# Substitutions in an antibody Fv against FlbD

The target was the flagellar protein FlbD from Clostridiaceae.

Target sequence: MIKLTGLNNREFYLNCELIEKIEVTPDTIISTTSDKKYVVKESPEVIIKSIIDFKRKYMMSIPEVIK

Starting Fv, numbered sequentially along each chain: VH: QVQLKQSGPGLVQPGGSLSITCTVSGFSLTSYNIHWVRQSPGKGLEWLGVILNTGSTYYNTPFTSRLSINKDNSKSQVFFKMNSLQSNDTAIYYCARVGHKLSRALHYWGQGTLVTVSA VL: DIQMTQSPVILSVSPGERVSFSCRASQSISLALHWYQQRTNGSPRLLIKYVDMLLSGIPSRFSGSGSGTDFTLSINSVESEDIADYYCQQDLDLPWTFGAGTKLELK

The predicted pose of the binder on its target:
């Protein structure tokens, strides 16, 4: 889950695995695999940074026992 | 290499107008927006507005009535004009650009143009 | 508008000391926080974007941290070339806004 900010300043969490596309028009628009669209205040760069930071934490949490 | 070069300093009478040309090189004005920021003793660093790659503009609210930003893509020039200057408009004026298209961090800055409004 | 508050106004330190610069936003700005250095007679220089991403050519003694409303710039061992003013800036909401700056001086 990554935290995002809507145009009304309300924060919400999005499952980043559902993100299909991020575009700027000039607002930042996230399109999900289910055709939902979210307009967010964050730049694409900070969204990508948030996804990378989340995935690093997730990878560090994988139990070694699976090997 | 990305460069932003600004026209030189100005002395303006109260009520007068300010014009600054920002000449860019190393990129196209059809690909990047140009932001304007000033730095004054009273208010510090202040974002004034932006001209988009498309030519659309957004201005900070206090300046909407007296600020005009235009550009000529073929000449790689952005034109900043502000009217009705008063003493508190004395500042260094900068043009600036983001580092890359996904970013909003202002990586490239002009050298600044000192504008003095005499009493 | 989102207000950016920097403290202290002036930091006076000896070379080699660790220093920290504080920046607080009047509302959450997520990770949309940048740090600029400005030397006397110079233009602002982007040091760190999005809290902790150092720009190319910026020494590793600079670092950033924070999220939401509270952000910190740190220099782990101050050098004489670090004498400058330091500004934070948010890019989440227009108008983009800057802190009033913190001046770094050597004793």
């Amino acid at each position: 889950m990554i935290k995002l900010t809507g145009l009304n300043n309300r924060e919400f969490y999005l499952n980043c695995e559902l993100i299909e596309k991020i575009e700027v028009t000039p607002d930042t628009i996230i399109s999900t695999t289910s055709d939902k669209k979210y307009v967010v205040k964050e730049s694409p760069e900070v969204i990508i940074k948030s996804i990378i930071d989340f995935k690093r934490k997730y990878m560090m949490s994988i139990p070694e026992v699976i090997k | 290499q990305v460069q932003l070069k600004q026209s030189g300093p100005g002395l303006v009478q109260p009520g007068g107008s300010l014009s600054i040309t920002c000449t860019v090189s190393g990129f196209s004005l059809t690909s990047y927006n140009i932001h304007w920021v000033r730095q004054s003793p009273g208010k510090g660093l202040e974002w004034l507005g932006v001209i988009l790659n498309t030519g659309s503009t957004y201005y900070n609210t206090p300046f909407t009535s007296r600020l005009s930003i235009n550009k000529d893509n073929s000449k790689s020039q952005v034109f900043f004009k502000m009217n009705s200057l008063q003493s508190n408009d004395t500042a260094i004026y900068y043009c600036a650009r983001v580092g890359h298209k996904l970013s909003r961090a202002l990586h490239y800055w002009g050298q600044g143009t000192l504008v003095t409004v005499s009493a | 508008d989102i207000q950016m508050t920097q403290s202290p106004v002036i930091l006076s330190v000896s070379p080699g000391e660790r220093v920290s610069f504080s920046c607080r936003a009047s509302q959450s700005i997520s990770l949309a926080l940048h740090w600029y250095q400005q030397r006397t007679n110079g233009s602002p220089r982007l040091l760190i974007k999005y809290v902790d991403m150092l720009l190319s050519g910026i020494p590793s003694r600079f670092s950033g941290s924070g999220s939401g409303t509270d952000f910190t710039l740190s220099i782990n061992s101050v050098e004489s070339e670090d004498i400058a003013d330091y500004y934070c800036q948010q890019d989440l909401d227009l108008p983009w806004t800057f802190g009033a700056g913190t001046k770094l001086e050597l004793k």

All structures and binding effects here were predicted by a model, and none was measured experimentally.

## Candidate 1: S to F at L:28, D to G at L:52

Two light-chain positions changed (L: and H: mark the binder's light and heavy chains; target residues have no prefix). L:S28 had hydrogen-bonded to E11, and L:D52 had formed a salt bridge with K49.

Predicted affinity fell sharply from the starting baseline, and no reliable complex emerged. Neither new side chain could supply the old polar interaction, although their separate costs were unknown.

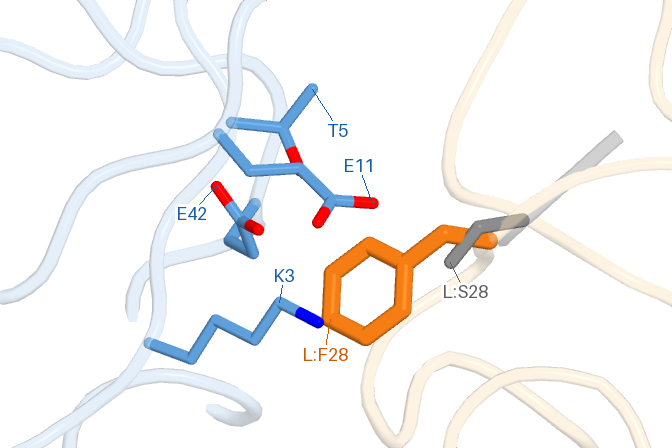
S to F at L:28 (old side chain gray, new orange), with target K3, T5, E11 and E42 in blue. These views use one predicted model apiece and draw its polar contacts as dashes; a bond that most other predictions lack is treated as absent in the text.

## Candidate 2: M to R at L:53

L:M53 had rested against target K49. With arginine there, predicted binding was reduced and the pose became uncertain. Methionine probably suited the lysine's hydrocarbon stem, whereas arginine brought like charges together.

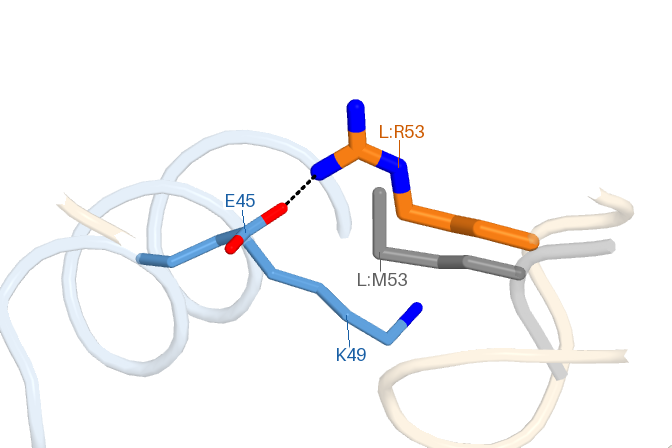
M to R at L:53, with target E45 and K49.

## Candidate 3: S to G at H:103

H:S103, in CDR-H3, had hydrogen-bonded to E45. Glycine left predicted binding essentially unchanged, and the baseline stayed.

Glycine only grazed E45, which also lost its hydrogen bond from H:H100 and its packing with L:K49. However, L:Y50 switched its hydrogen bond from S43 to E45, and L:L31 settled against target K49, possibly compensating.

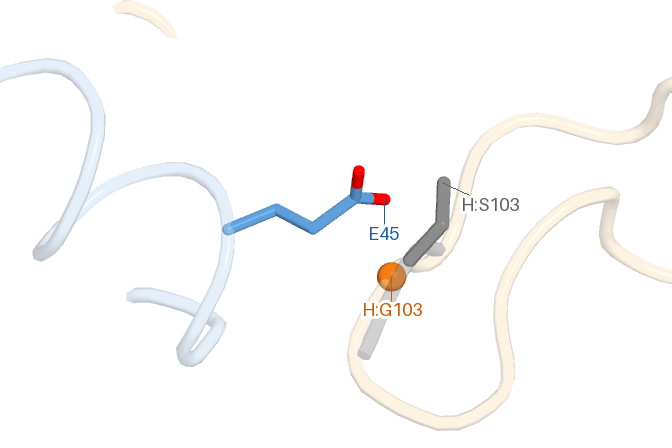
S to G at H:103, with target E45.

## Candidate 4: L to Q at H:102

H:L102 had leaned on P44 and shared a backbone-to-backbone hydrogen bond with E45. The glutamine version was less likely to bind, by the model, and had no dependable pose. A polar amide was presumably a poorer partner for the proline ring.

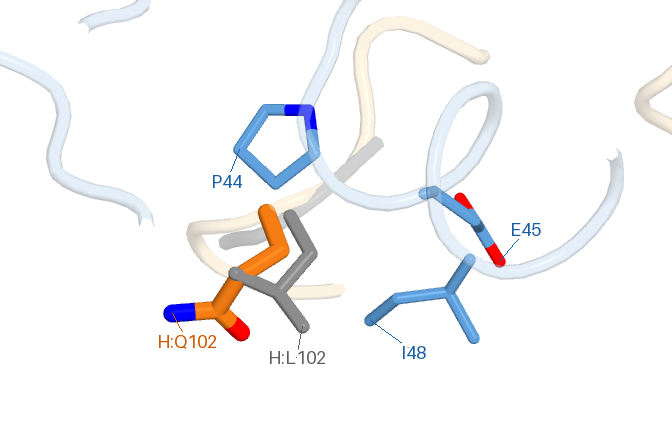
L to Q at H:102, with target P44, E45 and I48.

## Candidate 5: S to K at H:103

Lysine replaced the serine that hydrogen-bonded to E45. Predicted binding was greatly reduced, and the model could not place the Fv with confidence. Since glycine had been tolerated, lysine's bulk was the likelier problem than the missing hydroxyl, despite a charge complementary to E45.

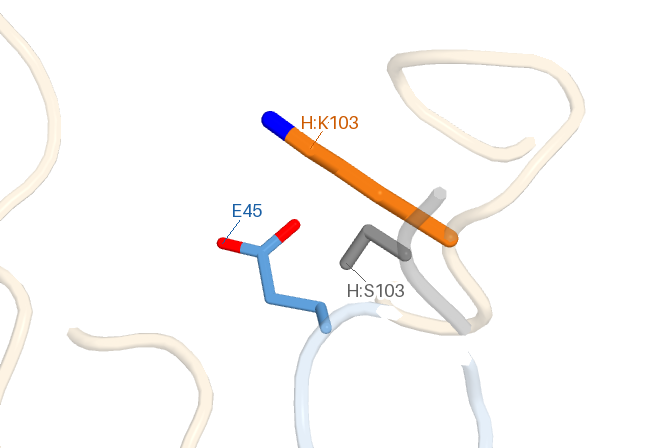
S to K at H:103, with target E45.

## Candidate 6: S to N at L:30

L:S30, in CDR-L1, had only brushed E42. With asparagine, predicted affinity rose substantially, and this became the baseline.

L:N30 hydrogen-bonded to both E42 and the backbone of K3. Its longer side chain apparently reached partners that serine could not, bridging two separate stretches of the target chain.

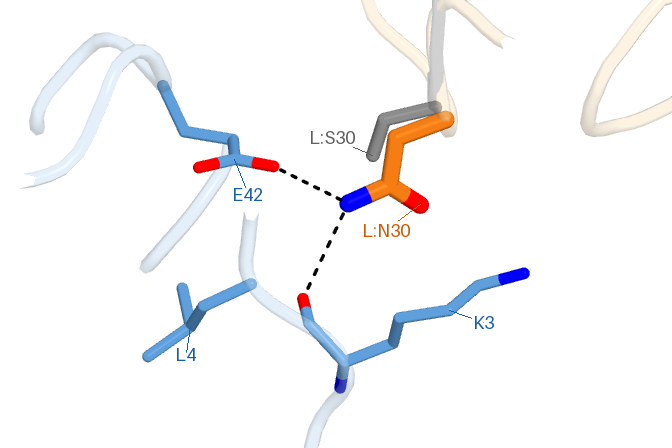
S to N at L:30, with target K3, L4 and E42.

## Candidate 7: L to F at L:92

L:L92, in CDR-L3, had packed against K41 and E42. Phenylalanine was inferior to the new baseline by the score.

The ring kept both contacts and added T5, while L:N30 gained packing with E42 and L:L31 with target K49. The hydrogen bond from L:S28 to E11 disappeared. The larger side chain may have nudged the neighboring loop out of its preferred fit.

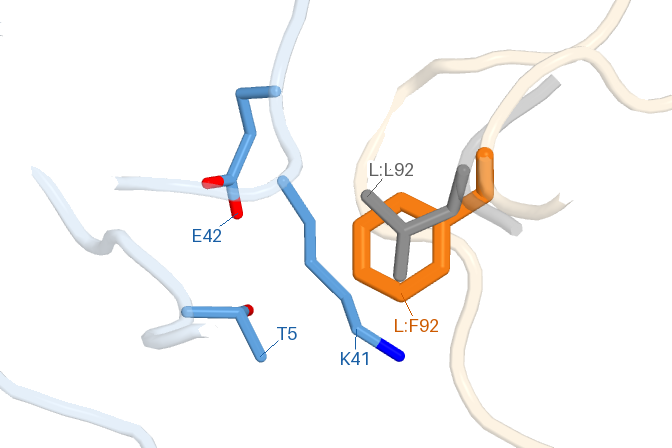
L to F at L:92, with target T5, K41 and E42.

## Candidate 8: D to E at L:91

L:D91 had made no consistent target contact. Predicted affinity fell when it was lengthened to glutamate. The new side chain just skimmed S43, which did not explain the loss.

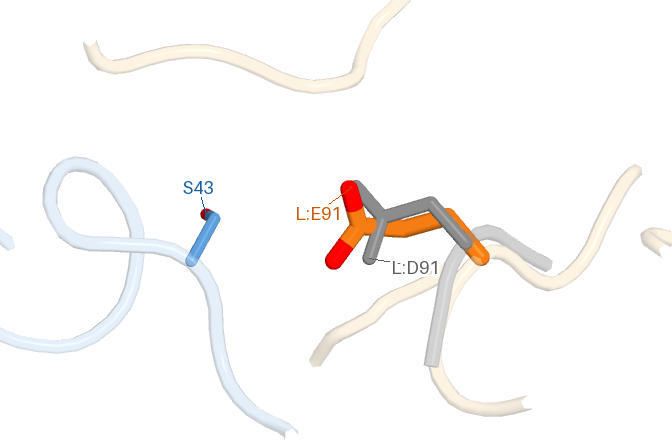
D to E at L:91, with target S43.

## Candidate 9: L to M at L:92

Methionine replaced the leucine lying against K41 and E42. Predicted binding was reduced.

Like phenylalanine, it kept those contacts, reached T5 and brought extra packing from L:N30 and L:L31. This time the bond to E11 survived, so its loss could not account for both results. Leucine's branched shape may simply have fitted better.

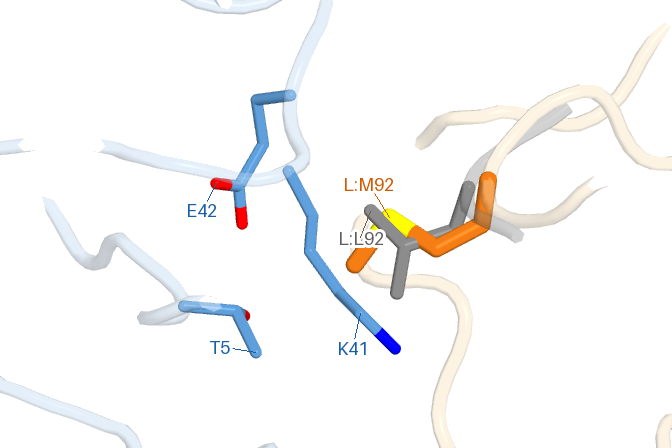
L to M at L:92, with target T5, K41 and E42.

## Candidate 10: A to S at L:32

L:A32 had lightly touched V46. Serine improved predicted binding and joined L:N30 in the baseline.

It made glancing contact with E42 and V46, and H:S103 gained packing against E45. A small polar group may have suited this partly charged spot, although no new hydrogen bond appeared.

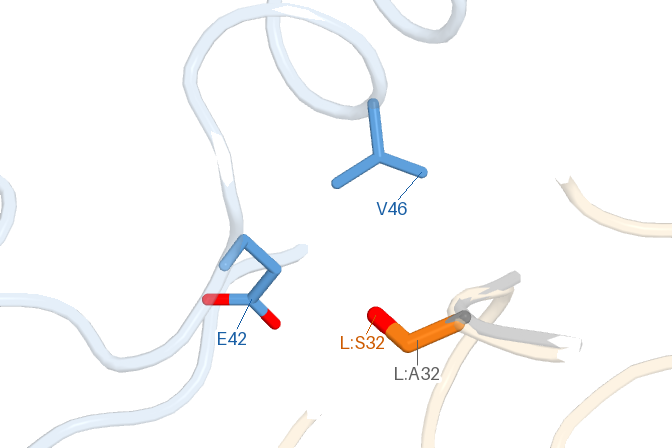
A to S at L:32, with target E42 and V46.

## Candidate 11: L to Q at L:31

In the baseline, L:L31 had made marginal contact with V46 and S50. Predicted affinity held about level with glutamine, which was not kept.

L:Q31 hydrogen-bonded to target K49 and S50. Those bonds perhaps only repaid the cost of taking the polar groups away from water.

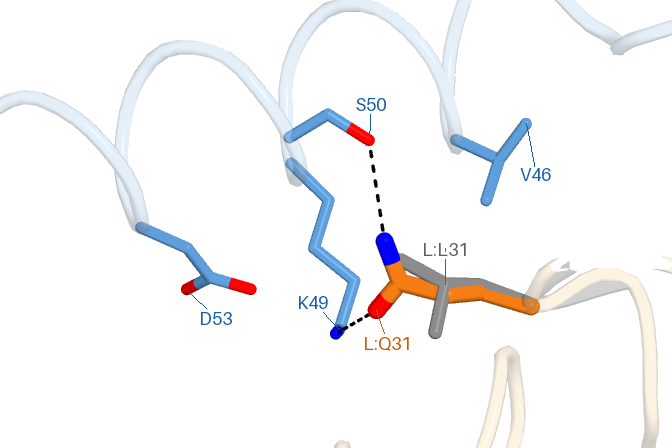
L to Q at L:31, with target V46, K49, S50 and D53.

## Candidate 12: L to S at L:31, S to I at L:32

L:L31 had grazed V46 and S50, and L:S32 had grazed E42 and V46. The doubly substituted Fv was much less likely to bind, by the model.

No trustworthy pose was found. Isoleucine may have crowded a space that accommodated alanine and serine, but its effect could not be separated from its neighbor's.

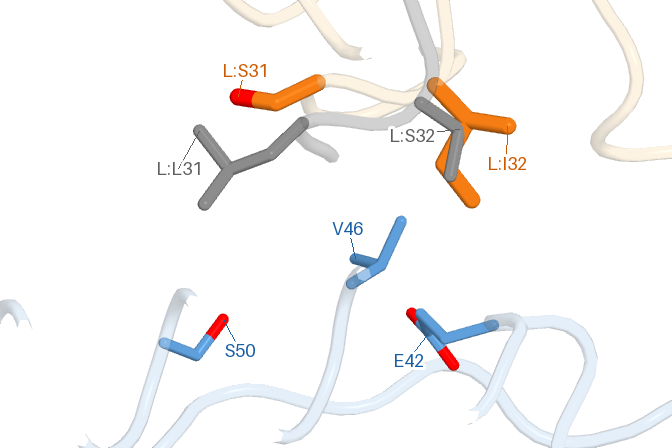
L to S at L:31 and S to I at L:32, with target E42, V46 and S50.

## Candidate 13: R to S at H:104

H:R104 had hydrogen-bonded to T28 and the K41 backbone while lying against S43. With serine, predicted affinity fell steeply.

Only a faint contact with S43 remained, and L:D93 lost its packing against K41. Serine evidently lacked the reach and multiple hydrogen-bond donors that let arginine span this patch.

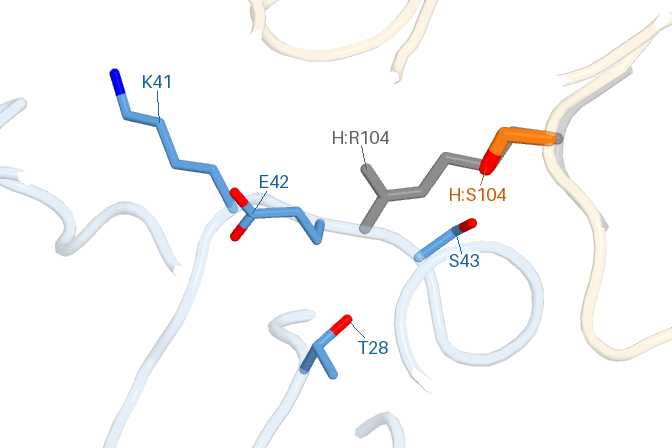
R to S at H:104, with target T28, K41, E42 and S43.

## Candidate 14: Y to M at L:50, D to Q at L:52

L:Y50 had hydrogen-bonded to S43 and covered E45, V46 and K49 on the target helix. L:D52 had formed a salt bridge with that same lysine. The candidate was far inferior by the score.

Methionine kept the packing without the hydrogen bond, glutamine touched K49 without pairing charges, and H:S103 lost its packing against E45. This suggested that contact alone could not replace the polar interactions, though neither substitution was tested separately.

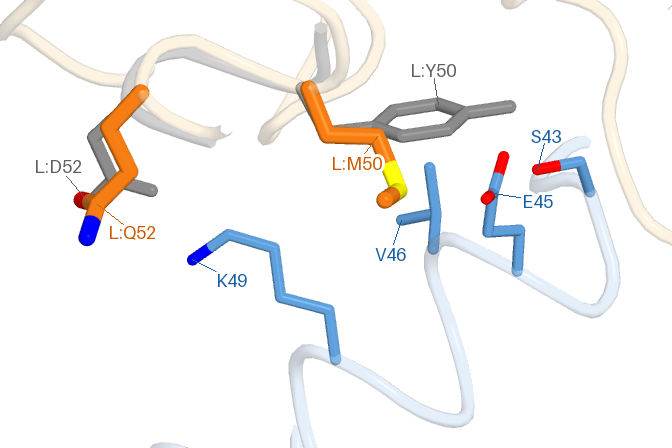
Y to M at L:50 and D to Q at L:52, with target S43, E45, V46 and K49.

## Candidate 15: L to V at L:92

Valine shortened the side chain that rested on K41 and E42. Predicted binding was reduced.

L:V92 scarcely reached K41, and packing was lost between L:D93 and K41 and between H:S103 and E45. Valine seemed too short, consistent with a site matched to leucine's size and shape.

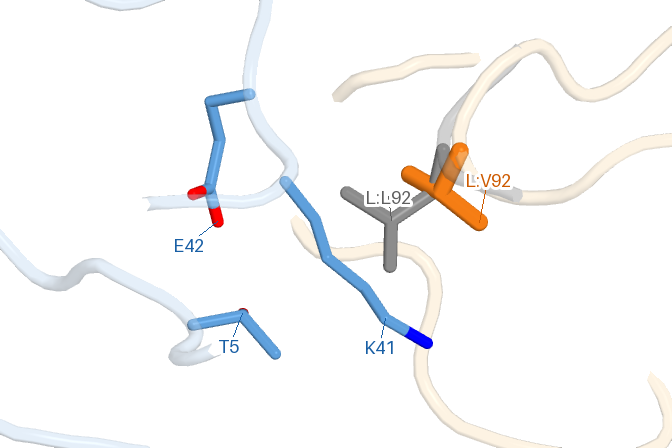
L to V at L:92, with target T5, K41 and E42.

## Candidate 16: L to E at L:92

Glutamate put a negative charge where leucine had contacted K41 and E42. A large fall in predicted affinity followed, with no well-defined complex.

Although K41 offered an opposite charge, E42 and the binder's own L:D93 were also close. Repulsion and lost nonpolar packing plausibly made this costlier than the hydrophobic replacements.

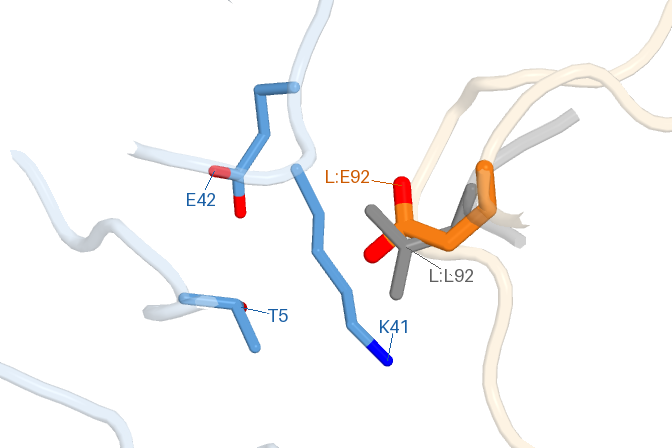
L to E at L:92, with target T5, K41 and E42.

## Candidate 17: L to Y at H:52, V to A at H:98

Neither H:L52 in CDR-H2 nor H:V98 in CDR-H3 had touched the target consistently. Predicted binding was improved, and both substitutions entered the baseline.

H:Y52 packed against P26, while H:A98 still made no lasting contact. Aromatic rings often pair well with proline, which offered a plausible reason, but an indirect contribution from alanine could not be excluded.

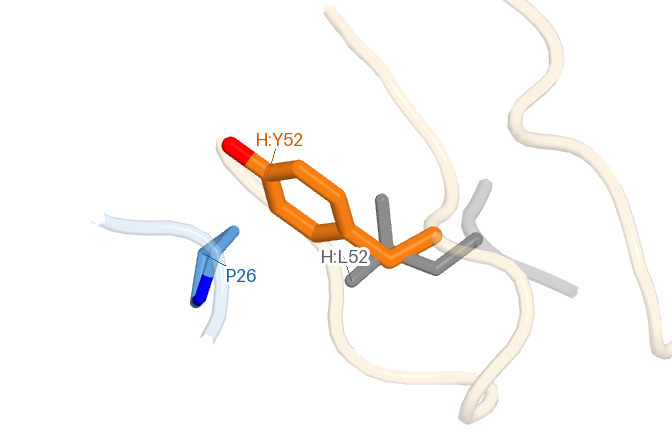
L to Y at H:52, with target P26.

## The resulting design and what FlbD favored

The best design, far superior to the start by the score, carried S to N at L:30, A to S at L:32, L to Y at H:52 and V to A at H:98. Its interface was predicted with confidence.

Final sequence: VH: QVQLKQSGPGLVQPGGSLSITCTVSGFSLTSYNIHWVRQSPGKGLEWLGVIYNTGSTYYNTPFTSRLSINKDNSKSQVFFKMNSLQSNDTAIYYCARAGHKLSRALHYWGQGTLVTVSA VL: DIQMTQSPVILSVSPGERVSFSCRASQSINLSLHWYQQRTNGSPRLLIKYVDMLLSGIPSRFSGSGSGTDFTLSINSVESEDIADYYCQQDLDLPWTFGAGTKLELK

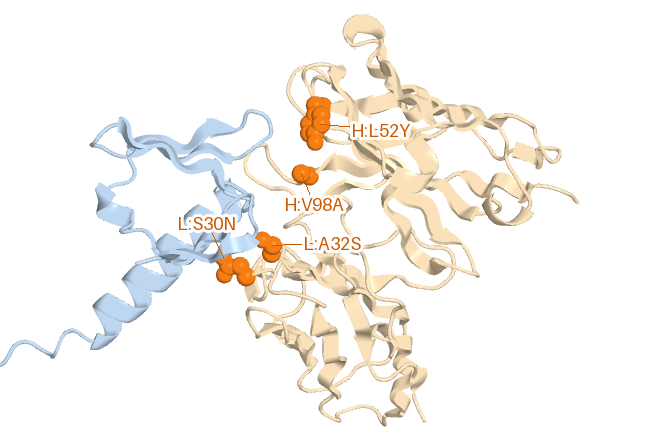
The whole final complex, with the target pale blue, the binder pale orange and side chains that differ from the start as orange spheres.

The predictions favored a binder centered on the target's loop and helix from K41 to K49. On the heavy chain, that meant arginine at H:104 to reach T28 and the K41 backbone, leucine at H:102 against P44, and a small residue at H:103 beside E45. H:H100 and L:K49 also engaged E45, and L:D93 paired with K41, but these were never varied.

On the light chain, the model preferred asparagine at L:30 to bridge K3 and E42, serine at L:32, leucine at L:92 and methionine over arginine at L:53. Evidence from paired substitutions also supported keeping the hydrogen bonds of L:S28 and L:Y50 and the charge of L:D52, and adding H:Y52 near P26 together with H:A98.

The predictions argued against positive charge at L:53, a long basic residue at H:103, shortening H:104, lengthening L:D91, and polar replacements for the leucines at H:102 and L:92. Extra contacts did not by themselves raise predicted affinity, and the fit of each side chain's size, shape and charge appeared to matter more.